User: What is the target here?

Advisor: It is tRNA (cytidine(34)-2'-O)-methyltransferase from Aeromonadales, or possibly one domain of it.

User: These are the sequences.

Target: MINIVLYRPQMPQNAGNIIRLSANCGAKLHFVGPLDFFMDDKKMLRAGLDYHEIANLTVHTSFEKFMENMNPKRLIASTIHGTATPSDFSFEDEDFLLFGRETSGLPDEVMQIIPEKFRLRIPMVEKSRCLNLSNAVAVMAYEAWRQLGFIGAKLP

Starting minibinder, 63 residues: GDEELDRYLEEAKKKIEKKGYSADDEKGRKALALFLLNILIREGKATQENVKRALKILIKRYQ

Structure prediction before any mutation:
Amino acid sequence: MINIVLYRPQMPQNAGNIIRLSANCGAKLHFVGPLDFFMDDKKMLRAGLDYHEIANLTVHTSFEKFMENMNPKRLIASTIHGTATPSDFSFEDEDFLLFGRETSGLPDEVMQIIPEKFRLRIPMVEKSRCLNLSNAVAVMAYEAWRQLGFIGAKLP
Amino acid sequence: GDEELDRYLEEAKKKIEKKGYSADDEKGRKALALFLLNILIREGKATQENVKRALKILIKRYQ
């Protein structure tokens, strides 16, 4: 099972989309606080999330608490500074996929604990804008799930 | 141990009612779930176990 980890997500629209996405791909979802929005935000309510989608969510009060509680064997960052692509990386069961803030990514103190081999960059054409957080999560999570043989999916 | 989660659920219900939602319909119950989650986050108790348990109580009471 893949774990999706959002470091201090800033936009309730992205958070709502990713809660649904995590349920779609059978991933566990972690928010690392403090959060800059409330879960009862109008944009979150508009998402119309089901109970089973919300039930897969854990909210940690800080990155330190996340690390203490989960003790991830592999913490793999999505970052524009990554040296490998998701397709060149070999994902494993129980991997933790870490995504940064929409406006500022992951802070240096978080990046310092992530080995260079676990820093992945989603390829984009030259001079393109950064991917929206929801899209970045979808690309990484589904590649990891594909490599794991889409375990648990209903396949065509 | 469900007394605390029950109090949080009652708080969430009052909050959704002030916003014009009712737990009698599906839209209101979905809103209730998010208000309940927000209370769990406020209290530092939004573990997966607590979230699942709180939602189970909500479903049992209002569905």

Where does the binder sit?

Advisor: Its second and third helices cover a largely hydrophobic patch formed by target Met39, Met44, Leu45, Tyr51, Ile54 and Ala55. The site also includes the target's acidic Asp40 and Asp50 and a strand carrying its Val59. Every structure and outcome here is a model's prediction, plausible but unmeasured.

User: The first variant is L34V/L58R. Binder Leu34, in helix 2, nestles among target Met39, Met44, Leu45 and Ile54, while binder Leu58, in helix 3, rests on target Tyr51. What's the binding verdict?

Advisor: Unfavorable: predicted binding is far weaker, with no reliable placement. Valine may be too short for the hydrophobic patch, and arginine puts charge at a nonpolar contact. Either could be responsible.

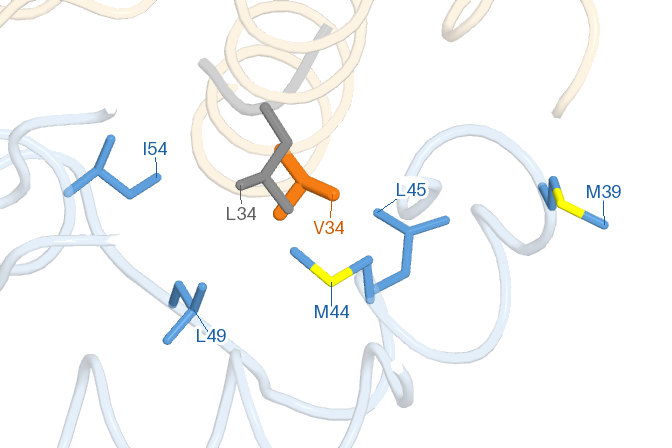
L34V, with the old side chain gray, the new one orange, and target Met39, Met44, Leu45 and Ile54 blue. The close-ups each come from a single predicted structure, whose polar contacts are dashed; the text goes by what most predictions agree on, which may be fewer bonds.

User: Binder Ala31 only grazes target Leu45, as binder Thr47 does target Thr58. Does A31L/T47I make the association less stable?

Advisor: Yes, it is predicted to be less stable. The new leucine reaches target Leu45, but binder Phe35 loses that contact and binder Leu34 loses target Met44. The isoleucine adds little. Extra bulk may displace existing packing.

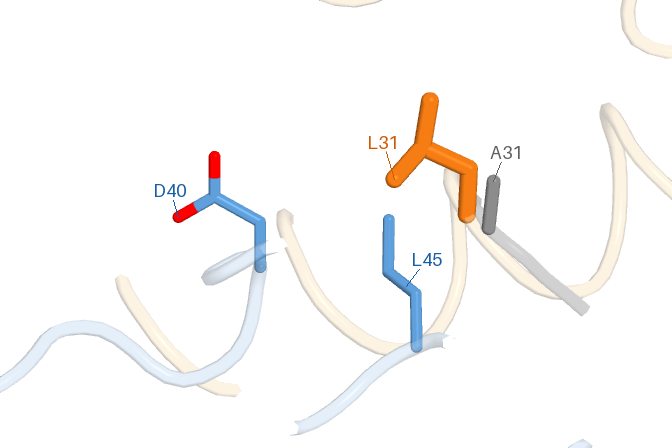
A31L beside target Asp40 and Leu45.

User: In helix 2, binder Arg29 brushes target Tyr51, and binder Ile41 lies against target Met39 and Val59. Is R29T/I41M an upgrade over the working design?

Advisor: No, it's a large predicted downgrade, without a convincing bound arrangement. Long, flexible methionine may fit less well than isoleucine, though losing the arginine could matter too.

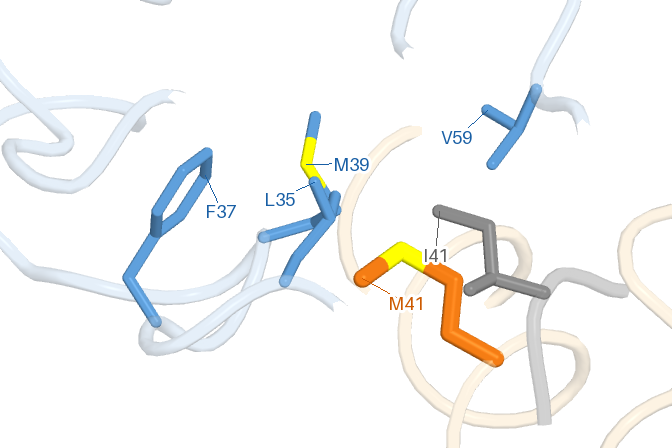
I41M with target Leu35, Phe37, Met39 and Val59.

User: Binder Lys30 touches target Gly48 and forms a salt bridge with target Asp50, while binder Lys52 leans on target Ala55. Should I expect K30W/K52A to leave binding intact, or change it?

Advisor: Expect a large change for the worse. Tryptophan spreads across target Leu45, Leu49, Tyr51 and Ile54 and hydrogen-bonds to the backbone of target Met44. However, the salt bridge disappears and the alanine hardly reaches target Ala55. The added surface apparently cannot repay those losses.

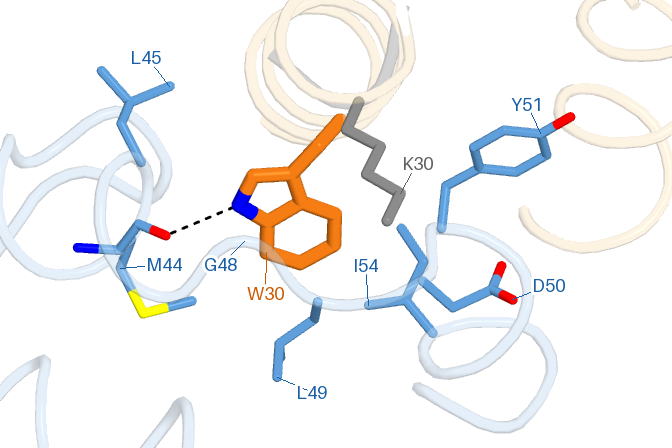
K30W among target Met44, Leu45, Asp50 and Tyr51.

User: Binder Phe35 covers target Asp40 and Leu45, and binder Ile41 meets target Met39 and Val59. Can I order F35Y/I41M without worrying about losing binding?

Advisor: No, predicted binding drops sharply. Methionine adds target Leu35, but tyrosine loses target Leu45. The hydroxyl may shift the ring off its hydrophobic partner, or methionine may be too long.

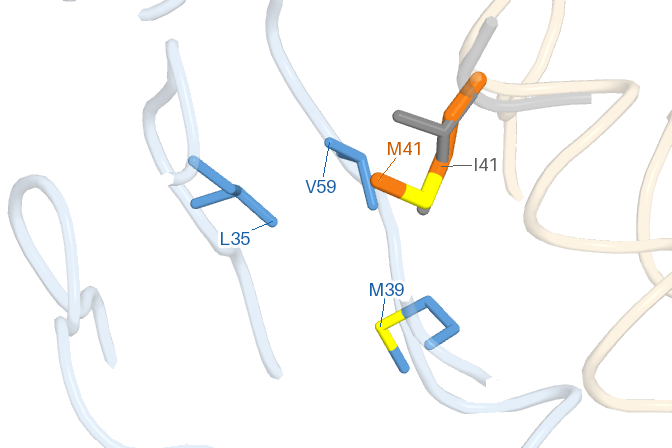
I41M against target Leu35, Met39 and Val59.

User: K30L/L58V replaces the lysine paired with target Asp50 and a leucine on target Tyr51. What's the verdict?

Advisor: Unfavorable: modelled binding is much weaker, and the binder docks differently. The new leucine meets target Gly16, Leu45, Gly48 and Leu49, while the valine has no consistent partner. The original contacts probably help orient the binder.

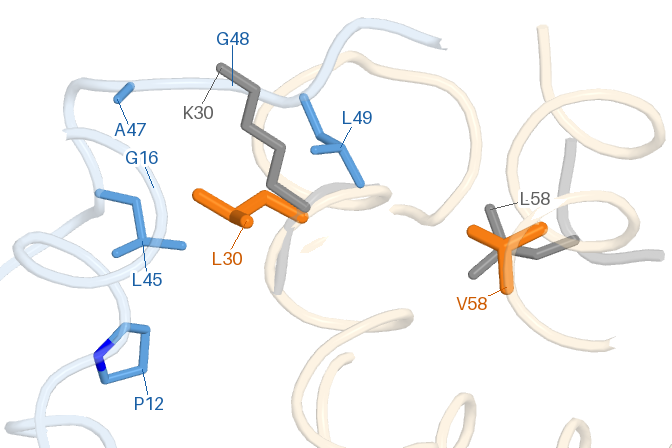
K30L/L58V, with the old binder overlaid on the new pose, near target Gly16, Leu45, Gly48 and Leu49.

User: Binder Asn38 contacts target Phe38 and hydrogen-bonds to the backbone of target Met39, while binder Arg29 skims target Tyr51. Does R29L/N38S destabilize the association?

Advisor: Yes, greatly, in the prediction. Serine bonds to the backbone of target Phe38 instead, the new leucine gains nothing, and binder Leu58 leaves target Tyr51. Serine may be too short to preserve the original bond and packing.

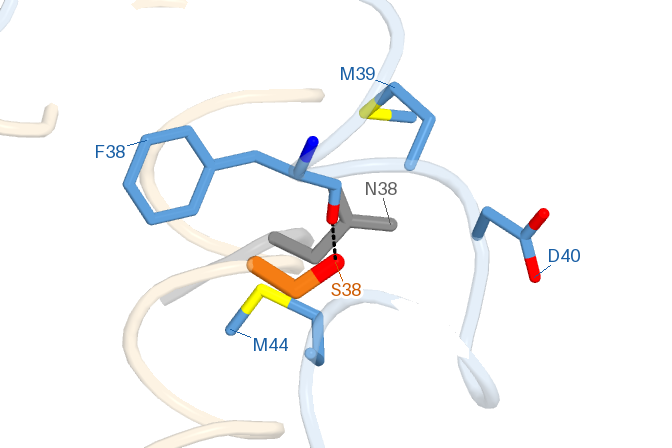
N38S beside target Phe38, Met39 and Asp40.

User: Binder Leu34 sits in the hydrophobic patch, and binder Leu37 shares target Met39 with it. Is L34F/L37T an upgrade?

Advisor: No, it's a steep computed downgrade, with no trustworthy pose. A rigid ring may fit the patch poorly, while threonine offers less hydrophobic surface.

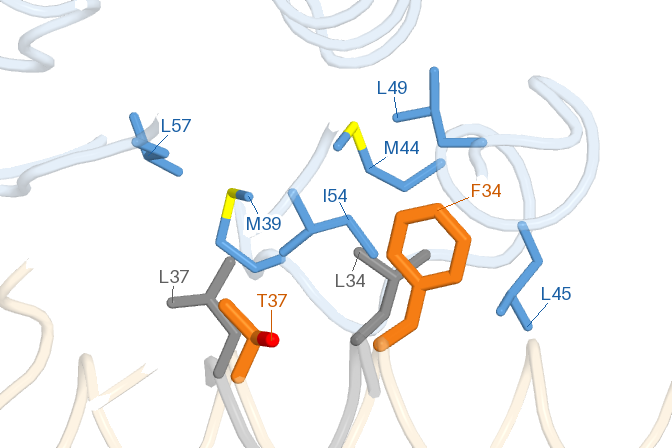
L34F/L37T with target Met39, Met44, Leu45 and Ile54.

User: Binder Ala46, in a loop, touches target Val59 and shares a backbone hydrogen bond with it. Binder Gln48 hydrogen-bonds to target Asn56 and, through its backbone, to target Thr58. Does A46I/Q48W leave binding intact?

Advisor: It changes predicted binding much for the worse, leaving the placement uncertain. Backbone pairing requires a close approach, which bulky side chains could obstruct.

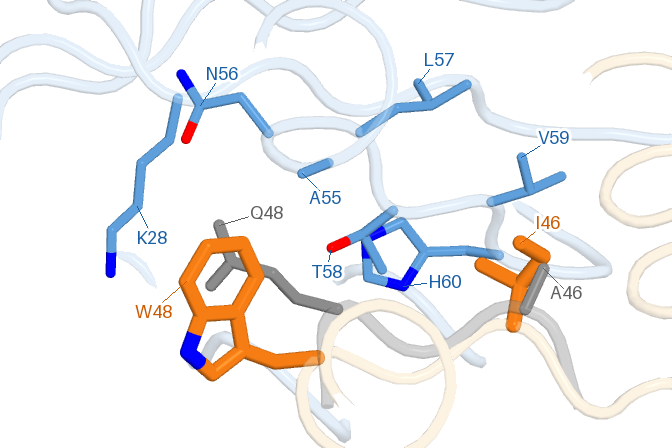
A46I/Q48W overlaid on the earlier pose, near target Asn56, Thr58 and Val59.

User: R29K/K52N alters the light touch on target Tyr51 and the contact with target Ala55. Is it safe to order?

Advisor: No, binding is expected to fall steeply, and no dependable complex emerges. These modest contacts don't explain so large a loss.

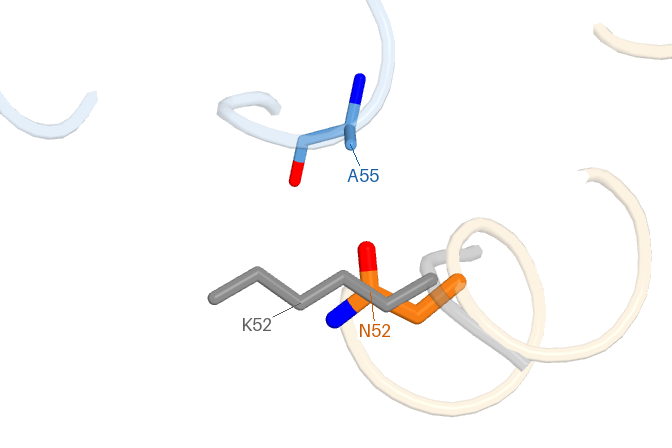
K52N beside target Ala55.

User: R29S/Q48E changes that same arginine near target Tyr51 and the glutamine bonded to target Asn56 and Thr58. What's the verdict?

Advisor: Unfavorable: far weaker predicted binding, with no clear docking. Glutamate's side chain cannot donate a hydrogen bond, which may matter. Yet every replacement of binder Arg29 also accompanies a large loss, so the cause is ambiguous.

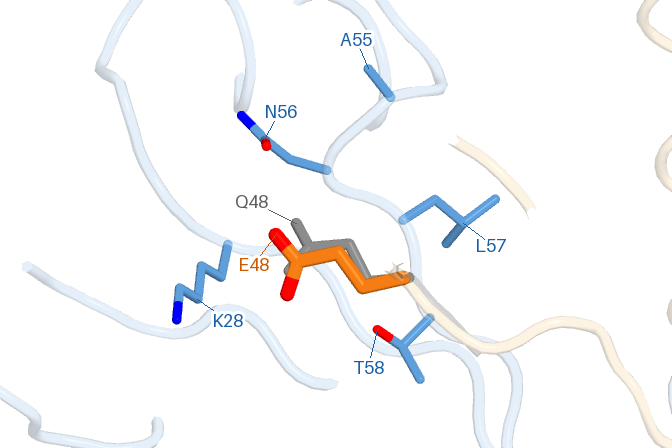
Q48E near target Lys28, Asn56 and Thr58.

User: Binder Lys19, in helix 1, has no regular target contact, while binder Asn38 engages target Phe38 and Met39. Does K19R/N38D make the association less stable?

Advisor: No, it is predicted to become more stable, and this becomes the working design. Arginine hydrogen-bonds to the backbone of target Asp40. Aspartate keeps asparagine's contacts and adds packing against target Met39, despite the like charge of target Asp40 nearby. Its similar shape probably preserves the fit, and arginine may offset the repulsion, but neither mutation is tested alone.

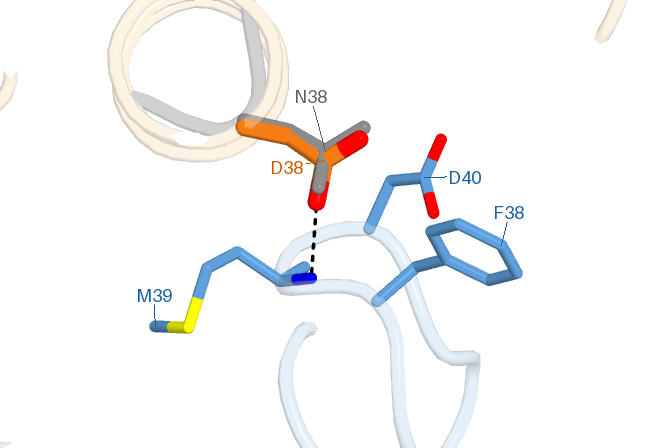
N38D with target Phe38, Met39 and Asp40.

User: On that background, binder Ala46 still pairs with target Val59, and the backbone of binder Gln48 with target Thr58. Is A46I/Q48Y an upgrade?

Advisor: No, it's a major predicted downgrade, with the pose unresolved. Crowding against the target strand is again plausible.

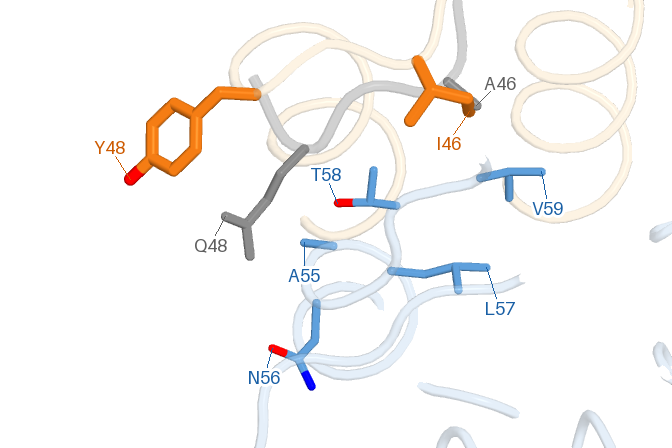
A46I/Q48Y overlaid on the earlier pose, beside target Asn56, Thr58 and Val59.

User: A46V/L55F changes the alanine on target Val59 and a helix 3 leucine on target Ile54 and Ala55. Should I expect binding to hold or change?

Advisor: Expect it to worsen greatly, as the model finds no convincing placement. Even valine may crowd the strand, or phenylalanine may be too large against the target helix.

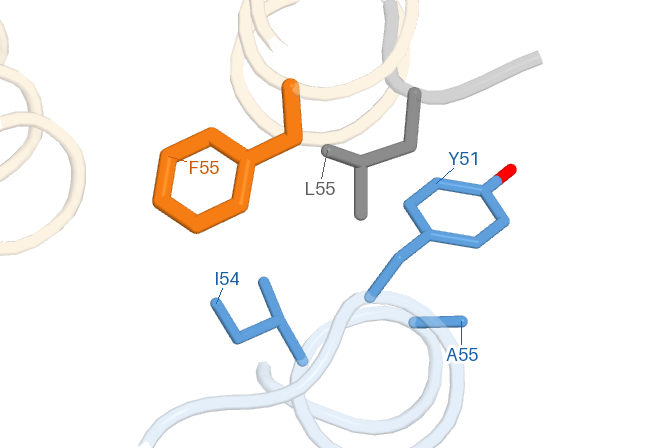
L55F near target Tyr51, Ile54 and Ala55.

User: Can I order L34S/A46D without risking binding? It replaces the leucine in the hydrophobic patch and the alanine on target Val59.

Advisor: No, predicted binding plunges, and the bound geometry is uncertain. Both mutations put polar groups against nonpolar surfaces, where shedding water is probably costly.

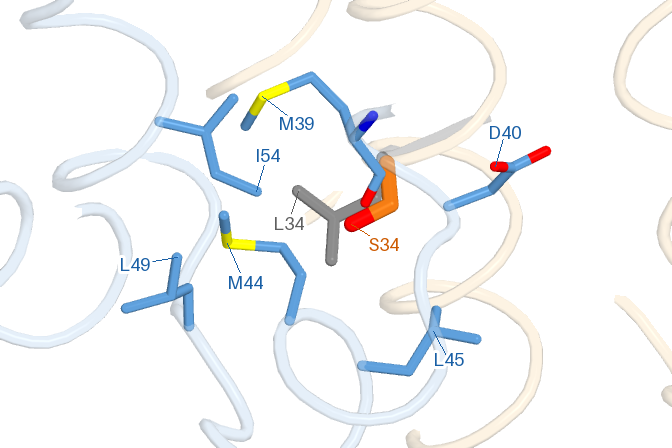
L34S overlaid on the earlier pose, among target Met39, Met44, Leu45 and Ile54.

User: Binder Ile16, in helix 1, lacks a steady target partner, and binder Ile41 touches target Met39 and Val59. What's the verdict on I16A/I41V?

Advisor: Favorable: predicted binding is stronger, so both mutations join the working design. Valine keeps only target Val59, and the alanine stays uninvolved. Binder Asp38 now rests against target Asp40, while binder Leu34 loses target Met39 and binder Gln63 loses target Tyr51. Smaller side chains may let the helices settle better, consistent with methionine's poor showing at binder position 41, but the contacts alone don't explain the gain.

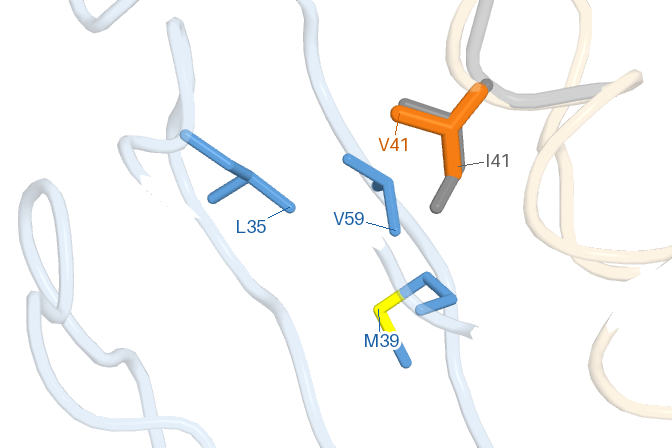
I41V with target Leu35, Met39 and Val59.

User: Binder Leu34 now contacts target Met44, Leu45 and Ile54, and binder Ala46 remains paired with target Val59. Does L34H/A46I destabilize the association?

Advisor: Yes, severely, according to the model, which cannot place the binder reliably. Histidine probably suits the patch poorly in shape and polarity, and isoleucine may block the backbone pairing.

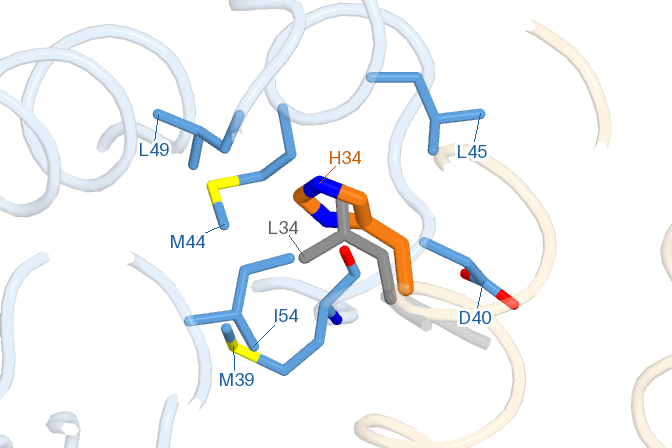
L34H among target Met44, Leu45 and Ile54.

User: Which design is best overall?

Advisor: The one carrying I16A/K19R/N38D/I41V. Its predicted binding is far better than the starting design's, and its interface is modelled with confidence.

Final sequence: GDEELDRYLEEAKKKAEKRGYSADDEKGRKALALFLLDILVREGKATQENVKRALKILIKRYQ

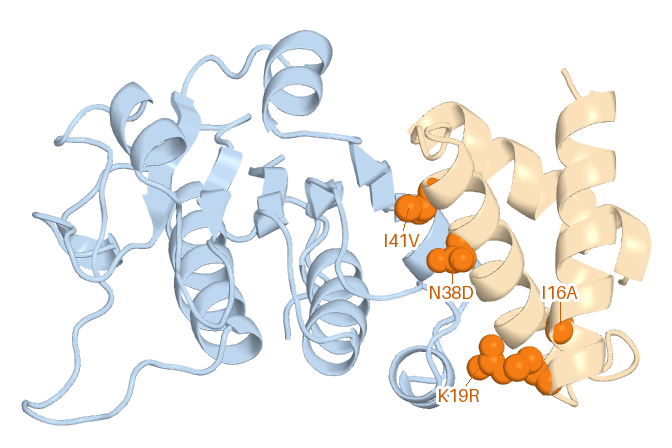
The final complex, with the target pale blue, the binder pale orange and the I16A/K19R/N38D/I41V side chains as orange spheres.

User: So what does this target want from a binder?

Advisor: The predictions favor a closely fitted hydrophobic center. Binder Leu34, Phe35 and Leu37 cover target Met39, Met44, Leu45 and Ile54, while binder Val51, Leu55, Leu58 and Ile59 line target Tyr51, Ile54 and Ala55. Beside target Val59, they favor small side chains: binder Val41, and binder Ala46 with its backbone hydrogen bond.

Around that center, they favor polar partners: binder Lys30 for target Asp50, binder Lys15 and Arg19 for target Asp40, and binder Asp38 for the backbone of target Met39.

They argue against replacing binder Leu34, enlarging binder Ala46, putting methionine at binder position 41 or trading the salt bridge of binder Lys30 for hydrophobic contact. Binder Arg29, Gln48 and Lys52 also look safer kept. Because the mutations all come in pairs, each single-position preference remains an inference.